Client: Here is the target, a DUF4440 domain-containing protein from Mycobacteroides, or possibly one domain of it: MTTSEYRPATTAEGHPAAWASAFNTLDPDNTDKFNSEDTIFIPEPGYVLKGPGPLRAAMQEFMNLGLPIQERIRHVYESNGIALVIVDWKVEGEANGEYVSLSGTGADVIQRGSDGRWRYLIDNPFGTA

My starting design is this 86-residue minibinder: MTEEEVEEIKEHAKRIAKRLGVDTDRVMELVDRLIEAYREASDDDDDDSAVALFFAVFLLIMYLRDHPDADDDEVLDFFVDVLRRR

Modelled complex:
Amino acid sequence: MTTSEYRPATTAEGHPAAWASAFNTLDPDNTDKFNSEDTIFIPEPGYVLKGPGPLRAAMQEFMNLGLPIQERIRHVYESNGIALVIVDWKVEGEANGEYVSLSGTGADVIQRGSDGRWRYLIDNPFGTA
Amino acid sequence: MTEEEVEEIKEHAKRIAKRLGVDTDRVMELVDRLIEAYREASDDDDDDSAVALFFAVFLLIMYLRDHPDADDDEVLDFFVDVLRRR
């Protein structure tokens, strides 16, 4: 597998699966491709991260669990190159002798770039909390 | 990492614990131990170290929400390993 196989999707509906495939490499270089200079990440209500350093650091910590993510799209609503995505996600399995089960429902905003590819504008994985 | 950053992480941890319905005293005791372990294991010059610690604290609290009967020492050992990327 090469990093070229983890490009952002060309459709809004394709974004969750493309991102999950990138996440499941457990290499933040691949998920970084799904962000832009304007992306914010909200790991918890009221805590907003911005910039390539903080976003990568947060994602690396999640990947350190060493477990794949599963996603199920609830809704994708697209207008004018912007889409609201509601997605249920789960990370579970055994890691370092412990069973881990973490889940949430994201309320994300994605945006089509000038290259036709969809990236996060607001990455909000606990957005219904 | 500065003492101001540590205190900010603790304040976030209290708020998160209350919002998620996890025993705050339990969370704060584990968070204190996790912060101590993180400072021993991390390079103080590492970029974004406060962000990594915050996220580890958040994941720990979520784990406790979903696994309330988990043994505290085992939880701590697990999240120390997550922070150290072993």

What is the site like?

Consultant: The target offers a hydrophobic patch around P43, A58, F62, L65 and F126, bordered by Y47 and the acidic E44, E61 and E98. The binder's third helix covers the patch, with the first and fourth helices on either side. All structures and binding effects here are predictions from evaluating modelled interfaces, not measurements.

Client: What happens with F54Y and F55S?

Consultant: The mutant comes out about level in the prediction. Binder Y54 keeps target Y47 but loses P43, and little S55 retains only target E61 from the phenylalanine's broad footprint. The contacts don't explain why that costs so little.

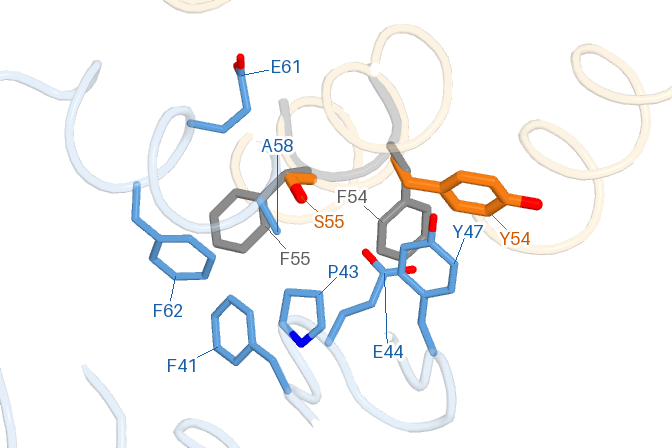
F55S and F54Y near target P43, Y47, E61 and F62, with old side chains gray, new ones orange and target residues blue. In every panel, a dashed line is a polar contact in that particular model; some don't hold up in repeat predictions, and the text doesn't count them.

Client: How about I16Y with E74Y?

Consultant: Again the prediction is roughly even. Y74 replaces a like-charge pairing with target E98 and hydrogen-bonds to the target's A95 backbone, while Y16 adds target P45. Losing the salt bridge from binder R19 to target E44 may offset this.

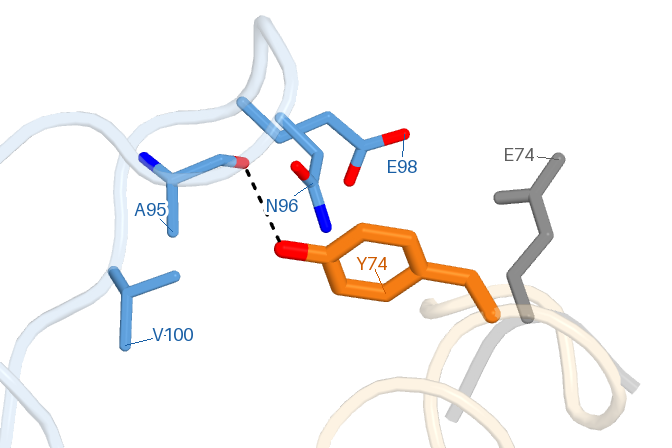
E74Y beside target A95, N96, E98 and V100.

Client: And F54W with E74K?

Consultant: They make no real difference to the prediction. W54 covers target P43 and Y47 as phenylalanine did. K74 turns repulsion from target E98 into a salt bridge, without a net benefit in this pairing.

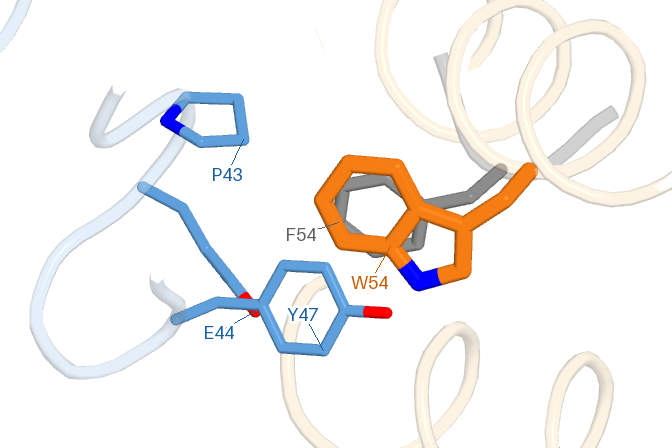
F54W beside target P43, E44 and Y47.

Client: What do R19F, F54N, Y63K and D81G do together?

Consultant: This mutant comes out behind in the prediction, with no reliable placement on the target. The replaced residues supplied a salt bridge to target E44, packing on P43, Y47 and V100, and a hydrogen bond to N96. No single loss can be blamed.

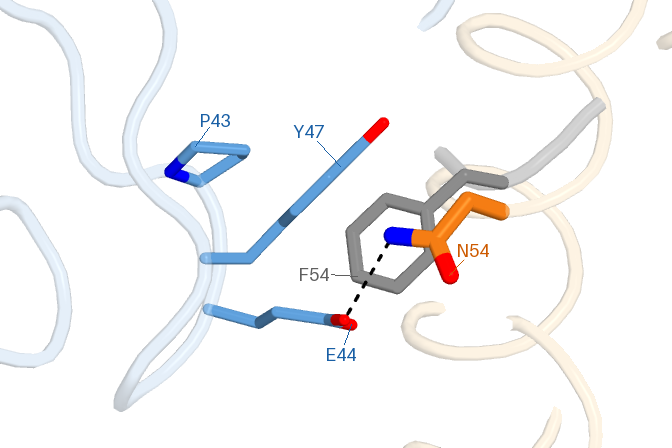
F54N with target P43, E44 and Y47.

Client: What about D48L alone?

Consultant: It comes out ahead in the prediction and becomes the current lead. The loop aspartate lay against target G53 and A57, whereas the leucine finds no stable partner. The binder shifts, bringing its F58 onto target L102, so the benefit may be indirect.

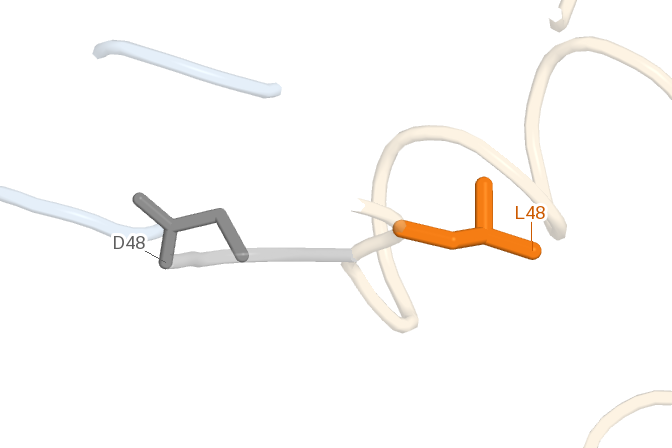
D48L with the old binder laid onto the new pose, and no target residue near enough to draw.

Client: Suppose we add I16D, F55H, M62G and Y63F.

Consultant: The prediction puts that far behind, and no pose is convincing. Plausibly, D16 repels target E44, H55 suits the hydrophobic patch poorly, and G62 loosens the helix while giving up target L102. These effects can't be separated.

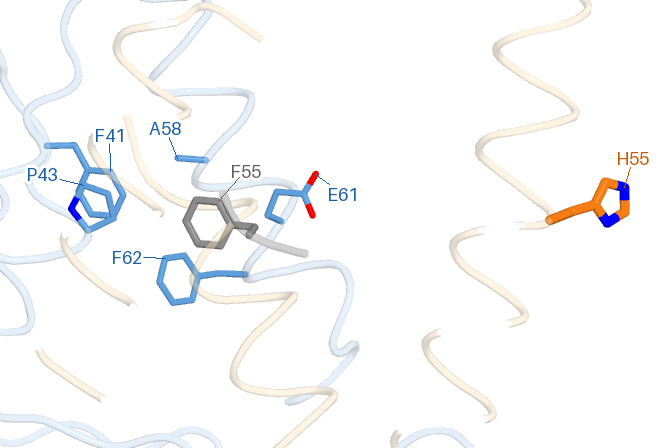
F55H laid onto the earlier design's pose, near target P43, A58, E61 and F62.

Client: How does F54N fare with F55V?

Consultant: The pair comes out ahead in the prediction, and both are carried forward. V55 keeps the phenylalanine's contacts with target P43, A58, E61 and F62, while N54 retains only Y47. The pose shifts again, settling binder L48 against target G53 and P54. Smaller side chains may allow a different seating, and F54N evidently needn't be harmful.

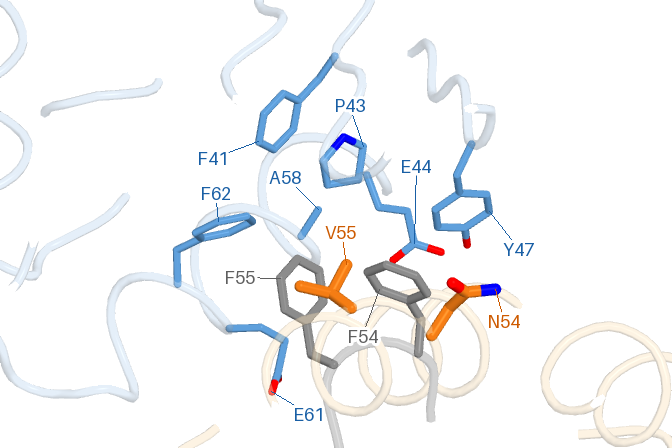
F55V and F54N among target P43, Y47, A58, E61 and F62.

Client: What does F78H do?

Consultant: It comes out behind the current lead in the prediction. Binder F78 rests on target L65 and A95, which histidine only grazes. That nonpolar surface probably prefers the larger, more hydrophobic ring.

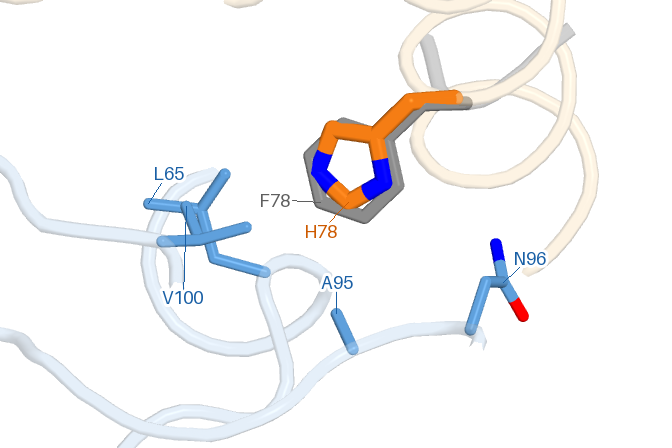
F78H beside target L65, A95, N96 and V100.

Client: And V55L with V82I?

Consultant: In the prediction, this mutant comes out far behind. L55 adds target Y47, I82 keeps valine's contacts with target N64 and L65, and binder L59 loses L65. Extra bulk may disturb this pose, though the contacts hardly explain so large a drop.

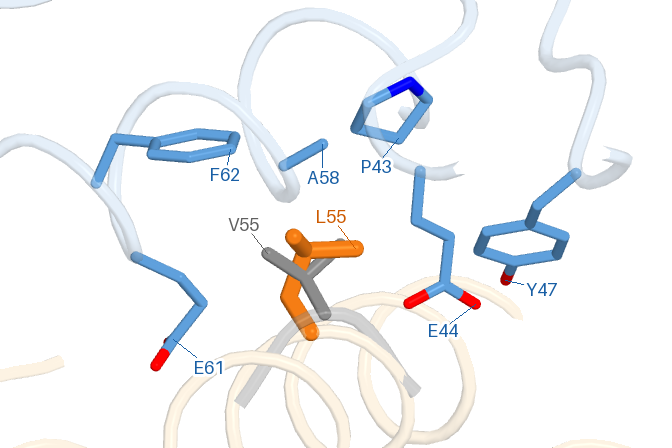
V55L among target P43, Y47, A58, E61 and F62.

Client: What about N54H and R85Q?

Consultant: The prediction is essentially unchanged. H54 adds a hydrogen bond to target E44, and Q85 preserves arginine's bond to the target's N64 backbone, suggesting that this contact needs no positive charge.

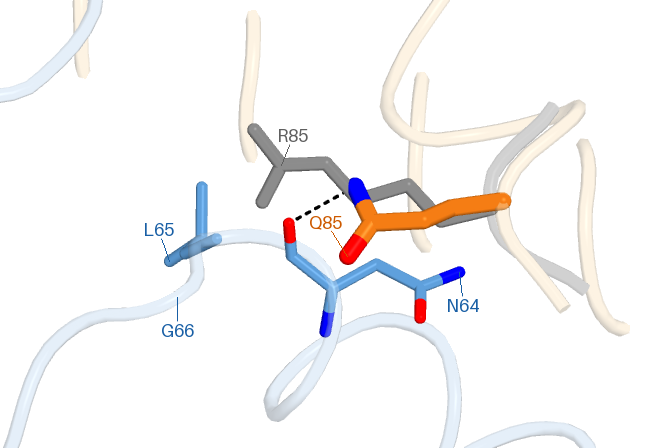
R85Q beside target N64, L65 and G66.

Client: How does A52H do?

Consultant: It comes out ahead in the prediction, giving a new current lead. Alanine simply touched target E61. Histidine hydrogen-bonds to it and also reaches target A57, so a longer polar side chain seems to suit this acidic edge.

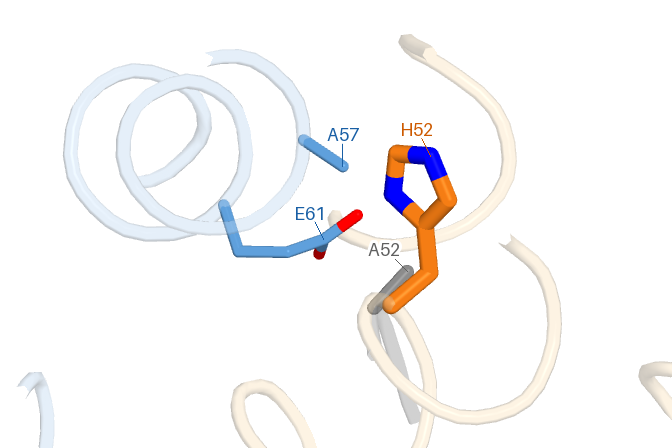
A52H beside target A57 and E61.

Client: And H12R with L20Y?

Consultant: Together they come out ahead in the prediction, and both stay. Binder position 12 trades a hydrogen bond to target E44 for packing against Y47. Y20 brushes target P45 and A129, where leucine had no lasting contact. Either longer side chain could be responsible.

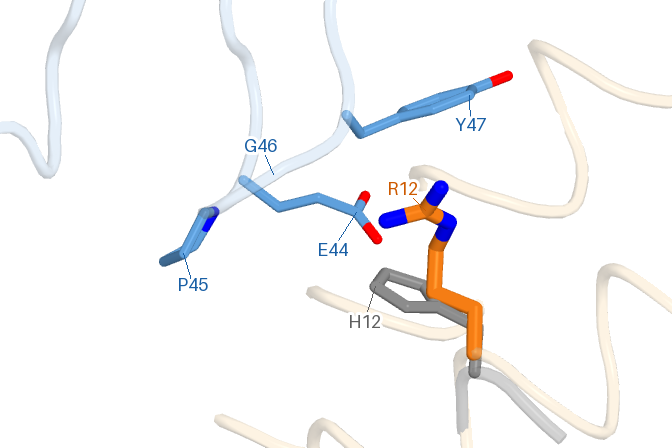
H12R near target E44, P45, G46 and Y47.

Client: What of I16S, A56V, E74K and L76A?

Consultant: Ahead in the prediction is where this mutant comes out, so the current lead takes all four. S16 turns a glancing contact with target E44 into a hydrogen bond, V56 sits more firmly on target E61, and K74 forms a salt bridge with target E98. Position 76 has no steady partner either way. Binder L59 also gains target L102 and F126. The credit can't be divided, and E74K brought no net gain earlier.

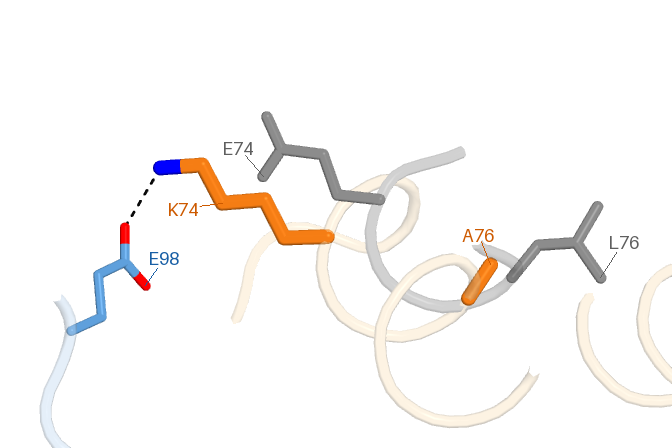
E74K and L76A, shown with target E98.

Client: What happens with V55I and K74A?

Consultant: The pair comes out behind in the prediction. A74 gives up the salt bridge to target E98, I55 reaches target Y47 as leucine did, and binder L59 loses target L102 and F126. Lost charge pairing, added bulk or both may be at fault.

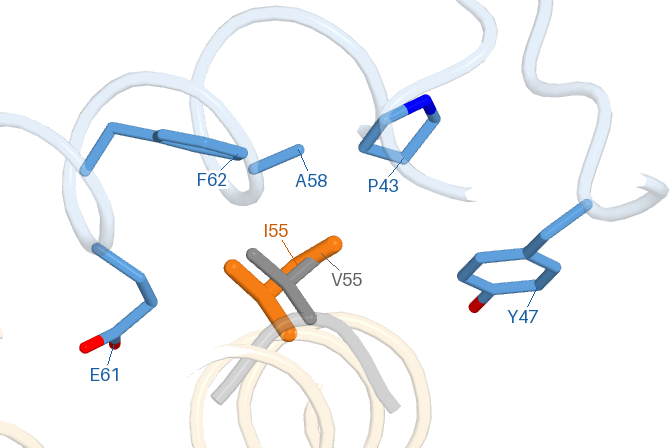
V55I among target P43, Y47, A58, E61 and F62.

Client: And L59M with H67Q?

Consultant: It is about a tie in the prediction. M59 swaps target F126 for E61 but keeps F62, L65 and L102. Q67 loses histidine's hydrogen bonds to target S101, which therefore look dispensable here.

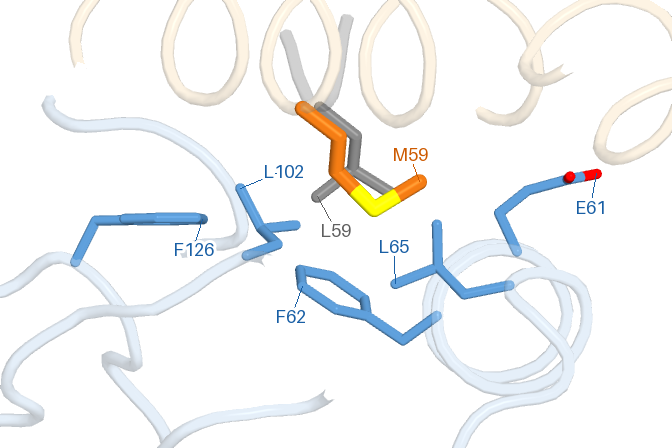
L59M among target E61, F62, L65, L102 and F126.

Client: How about Y38H, A41E, L48D and R85K?

Consultant: The prediction barely moves. Binder positions 38 and 41 make no persistent target contact, and K85 still bonds to the target's N64 backbone. D48 keeps only target A57, so leucine's earlier advantage may depend on context.

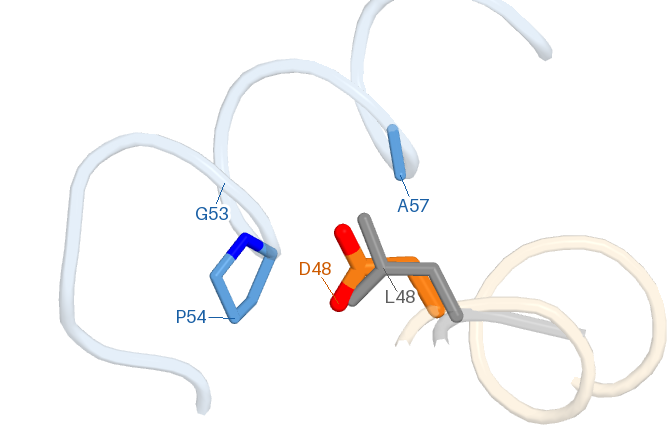
L48D near target G53, P54 and A57.

Client: What about Y20F and H52K?

Consultant: They come out on a par with the current lead in the prediction. F20 meets target A129 without needing tyrosine's hydroxyl. K52 loses the hydrogen bond to target E61 but still lies against it and A57, hinting that reach matters more than that bond.

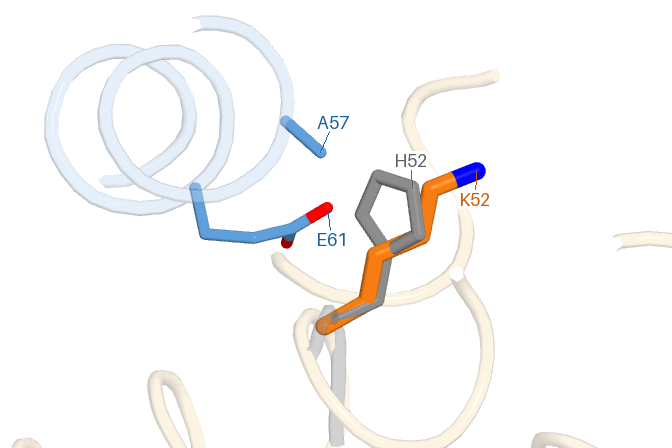
H52K beside target A57 and E61.

Client: Which design is best overall?

Consultant: The one carrying H12R, I16S, L20Y, D48L, A52H, F54N, F55V, A56V, E74K and L76A comes out far ahead of the start in the prediction, with a confidently modelled interface. Its sequence is: MTEEEVEEIKERAKRSAKRYGVDTDRVMELVDRLIEAYREASDDDDDLSAVHLNVVVFLLIMYLRDHPDADDDKVADFFVDVLRRR

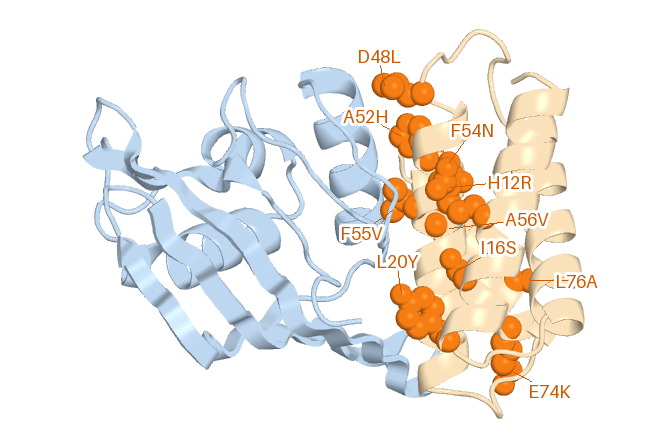
The final complex, with the target pale blue, the binder pale orange and side chains that differ from the start as orange spheres.

Client: So what does this target want from a binder?

Consultant: The predictions favor a hydrophobic center, with binder V55, F58, L59 and M62 covering target P43, A58, F62, L102 and F126, and binder F78 on target L65 and A95. Around it they favor polar partners for the target's glutamates: a long side chain at binder 52 for E61 and, less certainly, serine at 16 for E44 and lysine at 74 for E98. Binder R12 and N54 flank target Y47, while position 85 accepts several hydrogen-bond donors for the target's N64 backbone.

They argue against histidine at binder 78 and against changing many interface anchors at once. Be wary of enlarging V55 in the final pose too, although both mutants that did so carried another substitution.